The target is a DUF4259 domain-containing protein from Acaryochloris, or possibly one domain of it.

Target sequence: MGAWGYGNFENDDAMDWVADLEGYSDDGMIIDTLNTIIDQADDYPEAPECSGAVVAAEAVAALLGEPHEDCPDEIDAWVEERTSPSATLVAKARQAVEVIMSNSELKDLWQESEDFEAWQSSLEDLLTRLPY

The binding site is mostly helical, mixing small nonpolar side chains with polar and charged ones, and takes in several loop residues. The binder is a nanobody that meets it with three loops, CDR1, CDR2 and CDR3.

Starting nanobody: QVQLQESGGGLVQAGGSLRLSCAASGTIFKYNPVGWYRQAPGKEREFVATITIIGRTAYADSVKGRFTISRDNAKNTVYLQMNSLKPEDTAVYYCAVLIVGRDADEPPTLYWGQGTQVTVSS

This is the structural model for those sequences.
């Protein structure tokens, strides 16, 4: 599927996920997306699901008041009317991102490229915005 | 059932070293952050060190520079290297794994091992 950069929002799967979020009034889509990665941790999570989960974790960071500078307006708008995320949601976001960074199709695809370190750095930045 | 087994405790002179191990069955440490905690007699259990899935570590101020946490995912084992031990380090040391529930209403929960005694004599 199409990607035009290593940034967390620079791919078709990420932007499809963002478009779908607009239809939700609660954090159910975020939770389900993160759980999909956590449930598949031993089963080599596939790149499209990983890309969606990274965006879901970015939405959690935005709920904490720490949005990425390139965060889509759709996420900013969705977050604006909501309160801080639960400790569980934050912990779940961290867990999913760390699974993606340790064992996933997405990691292996970026590991084959010249941009692997940049991709890793983008996710490490996200983790700094998701405190324990 | 998750089972955590600590080992490596014992009696040691002040200034000495010990290495604690925490082993688990399955892949529990691969996908969950792990920590060491300790409880001295008559005191509350306190945080010592933690290591995340990707290897980031954090330490209590009282042990920083003296203790090192590490993991070996192939052995499903986490270690605590304790150097420059002091009598104040005397405690039962517990490993714990942080488990996150599926529902947002469930707080993250630590699951504990049975502990291993460390005694530091002067």

Residues are numbered sequentially along each chain, not by an antibody scheme. Every structure and outcome here is a computer prediction, with no binding measurements behind it. Each trial mutates the template, meaning the best design so far, and is compared with it.

## Trial 1: Pro108Ile

Problem: Pro108, in CDR3, rests against the target's Ala87 and Thr88. What does Pro108Ile do?

Solution: The modelled interaction is about the same, and the template stays. Isoleucine keeps both contacts and also reaches target Ala91, suggesting that either nonpolar side chain suits this patch.

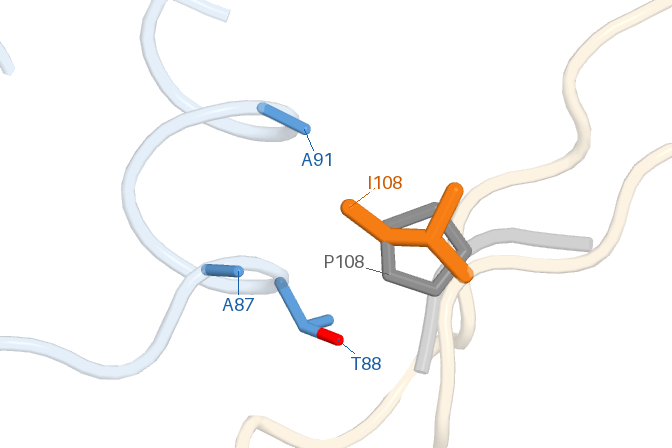
Pro108Ile, with the old side chain in gray, the new one in orange, and target Ala87, Thr88 and Ala91 in blue. These views use one predicted model apiece and draw its polar contacts as dashes; only those that persist from model to model count as bonds in the text.

## Trial 2: Pro108Glu

Problem: What if Pro108Glu puts a charge where proline meets target Ala87 and Thr88?

Solution: The modelled interaction gets weaker, so proline stays. The nanobody has no reliable placement from which to read contacts, but a carboxylate is probably a poor match for these small, uncharged residues.

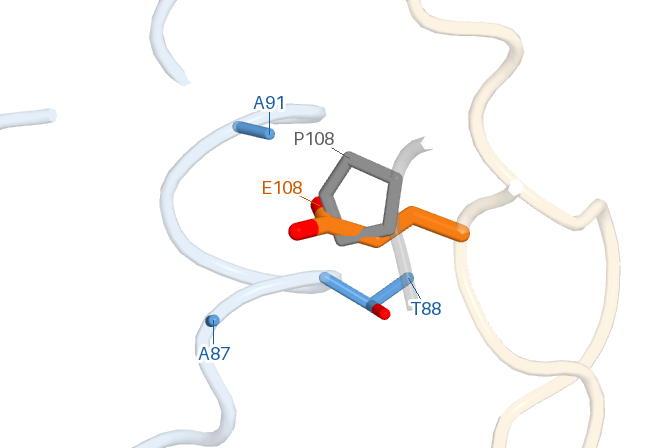
Pro108Glu beside target Ala87, Thr88 and Ala91.

## Trial 3: Tyr31Gly, Gly101Arg, Glu106Thr

Problem: Tyr31, in CDR1, touches and hydrogen-bonds to target Ala41 and Asp42, while its backbone bonds to target Gln95. In CDR3, the backbones of Gly101 and Glu106 hydrogen-bond to target Lys92 and Thr88, respectively. What follows from Tyr31Gly, Gly101Arg and Glu106Thr together?

Solution: Predicted strength holds roughly level, and the template is unchanged. Gly31 only grazes target Gln95, but both CDR3 backbone bonds survive. New contacts in CDR2 may offset the missing ring: binder Thr52, Ile53 and Arg56 now meet target Glu98, Ser102 and Leu127, respectively.

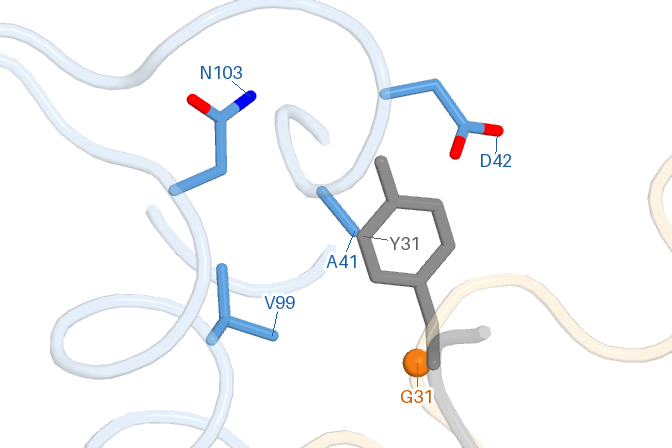
Tyr31Gly with target Ala41, Asp42, Val99 and Asn103.

## Trial 4: Tyr31Glu, Thr52Ser, Pro108Arg

Problem: The binder's Tyr31 lies on target Ala41 and Asp42, its Thr52 on target Tyr132, and its Pro108 on target Ala87 and Thr88. How do Tyr31Glu, Thr52Ser and Pro108Arg fare?

Solution: The modelled interaction gets much weaker, and all three are dropped. The binding geometry is uncertain. Glu31 might repel target Asp42, and Arg108 brings charge to an uncharged patch, but no single cause can be isolated.

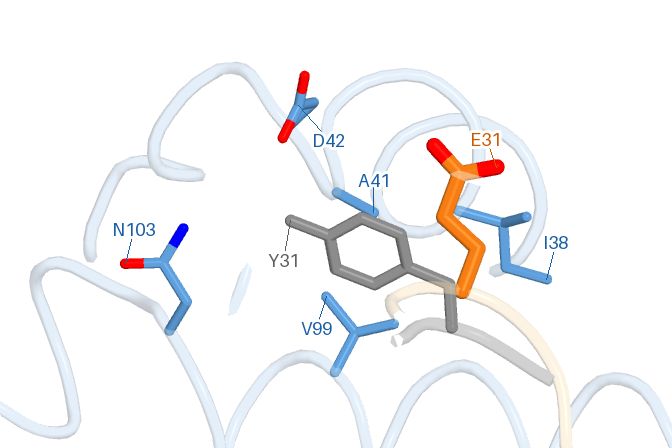
Tyr31Glu among target Ile38, Ala41, Asp42, Val99 and Asn103.

## Trial 5: Ala104Tyr

Problem: Ala104, in CDR3, hydrogen-bonds through its backbone to target Ser86. What is the effect of Ala104Tyr?

Solution: A weaker modelled interaction leaves alanine in the template. No dependable arrangement of the complex emerges. One possibility is that the loop lies too close to the target here to accommodate a large ring.

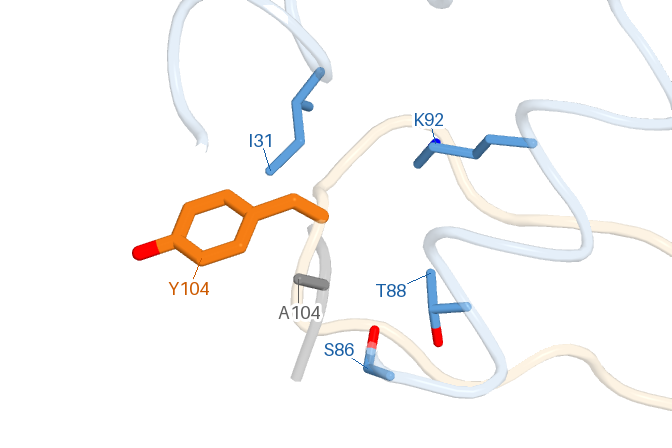
Ala104Tyr with target Ile31, Ser86, Thr88 and Lys92.

## Trial 6: Thr52Arg, Gly101Ser, Arg102Gln

Problem: Binder Thr52 touches target Tyr132, and the backbone of Gly101 bonds to target Lys92. Its neighbour Arg102 lies against target Asn35 and forms a salt bridge with target Asp39. What happens with Thr52Arg, Gly101Ser and Arg102Gln?

Solution: This set makes the modelled interaction far weaker and is not kept. Its contacts cannot be trusted. Neutral glutamine cannot form the salt bridge, which is a plausible cost, although the bulky Arg52 could also contribute.

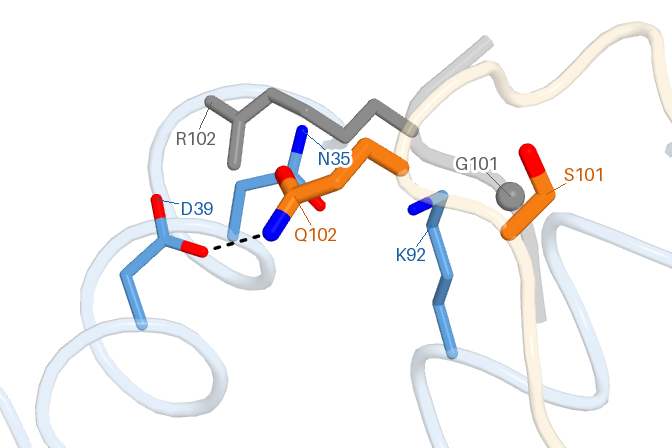
Arg102Gln and Gly101Ser near target Asn35, Asp39 and Lys92.

## Trial 7: Tyr31Leu, Pro33Lys, Arg102Asn

Problem: In CDR1, Tyr31 contacts target Ala41 and Asp42, and Pro33 contacts target Tyr132. Binder Arg102 pairs with target Asp39. Where do Tyr31Leu, Pro33Lys and Arg102Asn lead?

Solution: The modelled interaction weakens sharply, so the template stands. Again the nanobody cannot be placed with confidence. Losing Arg102 is a suspect shared with trial 6, but removing an aromatic ring and a loop-stiffening proline may matter too.

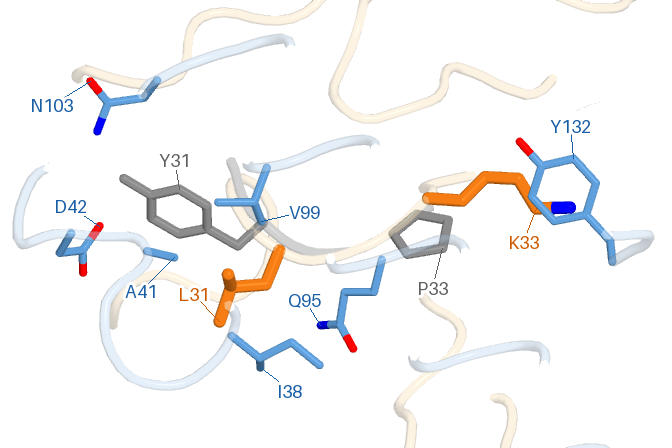
Tyr31Leu and Pro33Lys with target residues including Ala41, Asp42, Gln95 and Tyr132.

## Trial 8: Tyr31Trp

Problem: The side chain of binder Tyr31 hydrogen-bonds to target Asp42 and the backbone of target Ala41, and leans on both. What does Tyr31Trp change?

Solution: The modelled interaction gets much stronger, and this design becomes the template. Tryptophan gives up the hydrogen bond to Ala41 but keeps the other contacts and adds target Val99, Ser102 and Asn103. Its larger double ring probably helps by bridging two stretches of the target chain while still offering Asp42 a hydrogen bond.

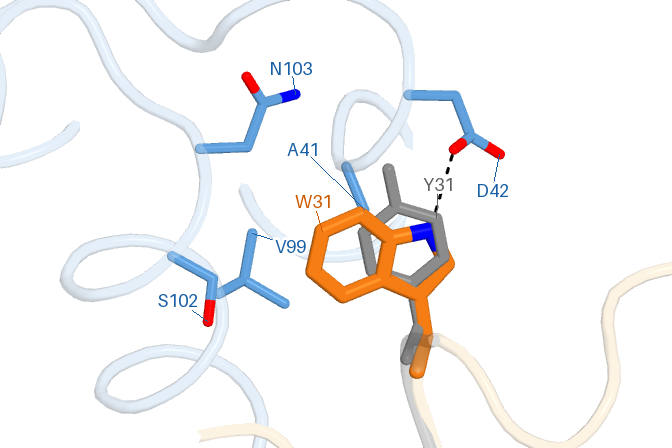
Tyr31Trp among target Ala41, Asp42, Val99, Ser102 and Asn103.

## Trial 9: Leu98Glu, Glu106Asp, Pro108Ile

Problem: In CDR3, Leu98 touches target Tyr132, the Glu106 backbone bonds to target Thr88, and Pro108 sits on target Ala87 and Thr88. What comes of Leu98Glu, Glu106Asp and Pro108Ile?

Solution: Together they strengthen the modelled interaction, and all three enter the template. The binder's new Glu98 just brushes target Ala91, while Asp106 and Ile108 keep their predecessors' contacts. These contacts do not explain the gain, and Pro108Ile alone makes little difference in trial 1.

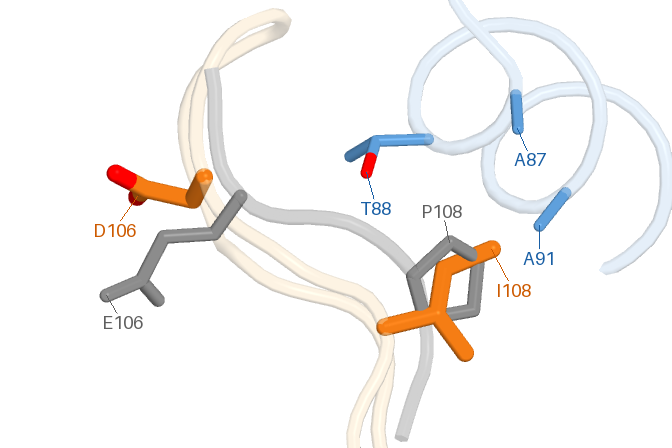
Pro108Ile and Glu106Asp beside target Ala87, Thr88 and Ala91.

## Trial 10: Ile53Arg

Problem: Ile53, in CDR2, now nestles against target Gln95 and Glu98. How does Ile53Arg compare?

Solution: The modelled interaction comes out weaker, so isoleucine remains. Arginine forms no salt bridge and only skims target Glu98 and Ser102. Binder Thr52 gains contact with target Glu98 and Tyr132, but Trp31 loses its packing against target Asp42. Close fit seems to count for more here than opposite charge.

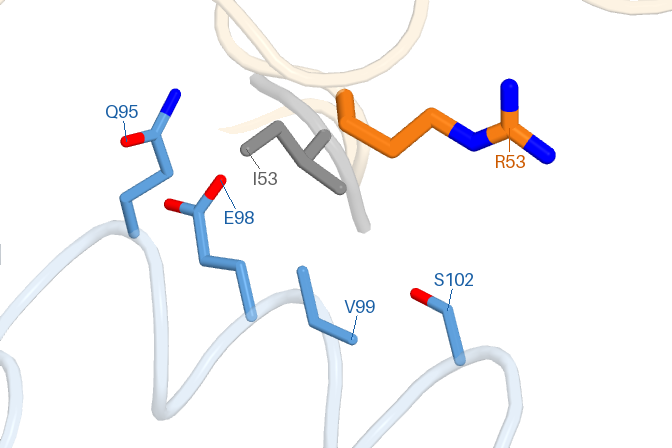
Ile53Arg with target Gln95, Glu98, Val99 and Ser102.

## Trial 11: Trp31Phe

Problem: Binder Trp31 spans target Ala41, Asp42, Val99, Ser102 and Asn103. What does a different ring, Trp31Phe, do?

Solution: It weakens the modelled interaction and is not adopted. Phenylalanine still touches target Ala41 and Asp42, but loses the other three and the hydrogen bond to Asp42. Its shorter reach and lack of a donor are likely reasons.

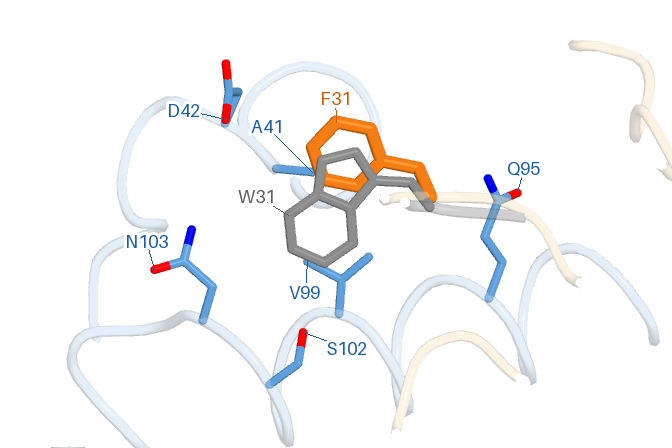
Trp31Phe with target Ala41, Asp42, Gln95, Val99, Ser102 and Asn103.

## Trial 12: Ile108Val

Problem: Binder Ile108 contacts target Ala87 and Thr88. What happens when Ile108Val trims away one carbon?

Solution: The modelled interaction hardly changes, and the template keeps isoleucine. Valine touches only target Thr88, and binder Ala104 loses its backbone bond to target Ser86. Neither lost contact appears essential.

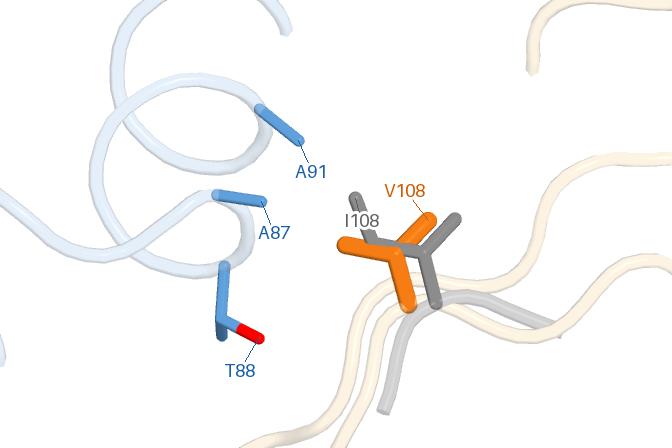
Ile108Val next to target Ala87, Thr88 and Ala91.

## Trial 13: Trp31His

Problem: Binder Trp31 combines broad packing with a hydrogen bond to target Asp42. How does Trp31His, with another ring that can donate such a bond, perform?

Solution: The modelled interaction is far weaker, so tryptophan stays. Histidine keeps the bond but loses target Val99, Ser102 and Asn103, and binder Ile53 loses target Gln95. This suggests that tryptophan's broad nonpolar surface matters more than the hydrogen bond alone.

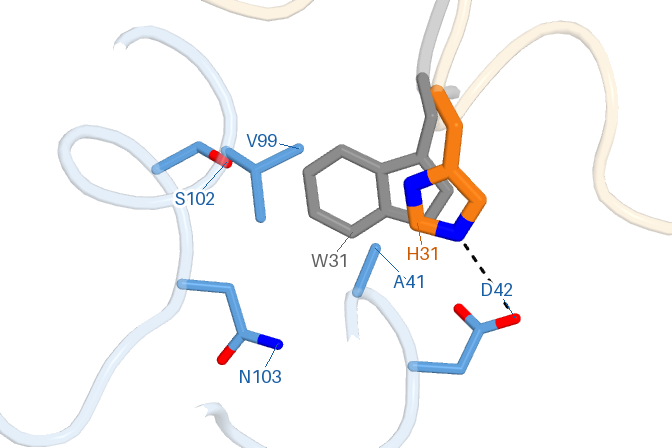
Trp31His among target Ala41, Asp42, Val99, Ser102 and Asn103.

## Trial 14: Trp31Val, Ile53Arg, Pro107Leu

Problem: The binder's Trp31 reaches from target Asp42 across to Asn103, its Ile53 meets target Gln95 and Glu98, and its Pro107, in CDR3, grazes target Thr88. What do Trp31Val, Ile53Arg and Pro107Leu do together?

Solution: The modelled interaction gets weaker, and none is carried forward. Val31 touches target Ile38 and Gln95. Arg53 lies against target Glu98 and Val99 and hydrogen-bonds to target Ala41, Ser102 and, through its backbone, Glu98. Leu107 stays marginal, and binder Lys30 gains packing on target Asp42. Arginine appears to take over some of tryptophan's territory, perhaps without making up for the ring.

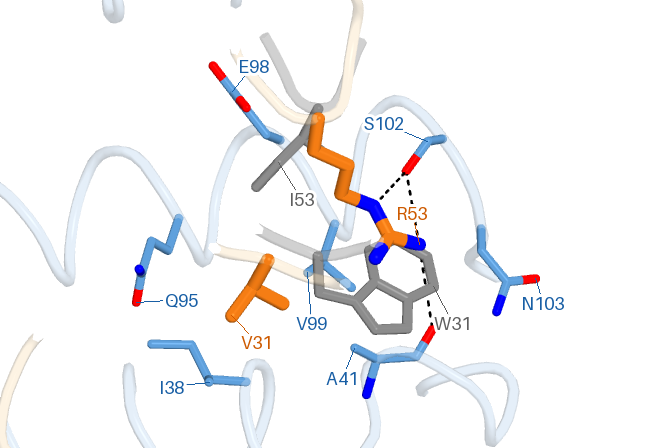
Trp31Val and Ile53Arg with target residues including Ile38, Ala41, Gln95, Glu98 and Ser102.

## Trial 15: Phe29Leu

Problem: Phe29, in CDR1, has no consistent contact with the target. What, if anything, does Phe29Leu do?

Solution: The modelled interaction gets stronger, and the mutation joins the template. Leucine makes no lasting contact either. However, binder Thr27 now touches and hydrogen-bonds to target Asp42, while binder Lys30 loses its salt bridge to that residue. Binder Arg102 adds a backbone bond to target Lys92. The effect is probably indirect, through a shift in loop shape.

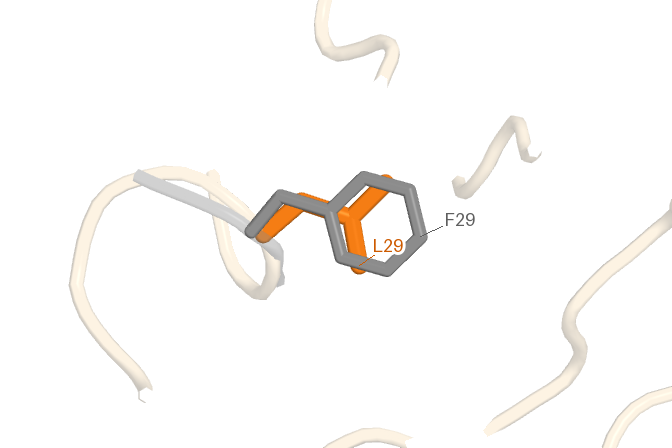
Phe29Leu, with no target residue near enough to be drawn.

## The resulting design

The best design carries Phe29Leu, Tyr31Trp, Leu98Glu, Glu106Asp and Pro108Ile. Its modelled interaction is much stronger than the starting nanobody's, and its interface is predicted with confidence.

Final nanobody: QVQLQESGGGLVQAGGSLRLSCAASGTILKWNPVGWYRQAPGKEREFVATITIIGRTAYADSVKGRFTISRDNAKNTVYLQMNSLKPEDTAVYYCAVEIVGRDADDPITLYWGQGTQVTVSS

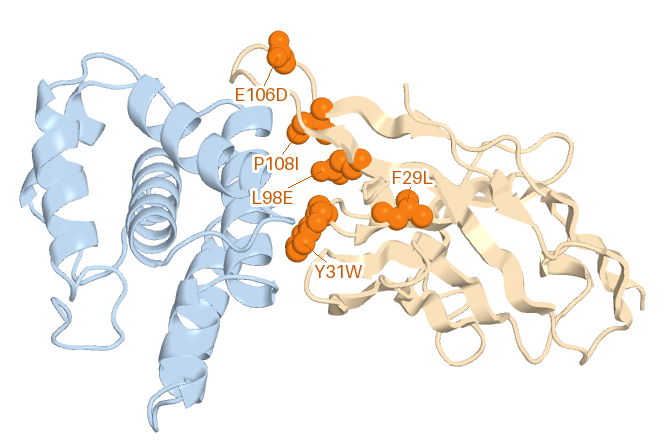
The whole final complex, with the target in pale blue, the binder in pale orange, and side chains that differ from the start as orange spheres.

## What this target wants

Above all, the predictions favor tryptophan at binder position 31, where it joins target Ala41 and Asp42 to Val99, Ser102 and Asn103. They prefer leucine to phenylalanine at nearby position 29, and isoleucine to arginine at 53, against target Gln95 and Glu98. Binder position 108 suits a compact nonpolar residue: proline, isoleucine or valine. Binder Glu98 and Asp106 are supported only as a set with Ile108.

CDR3 also holds on through backbone hydrogen bonds at positions 101, 102, 104 and 106. Its Arg102, paired with target Asp39, looks worth keeping, though that evidence comes from combined mutations. The predictions argue against smaller rings at binder position 31, tyrosine at 104, and glutamate, or possibly any charge, at 108.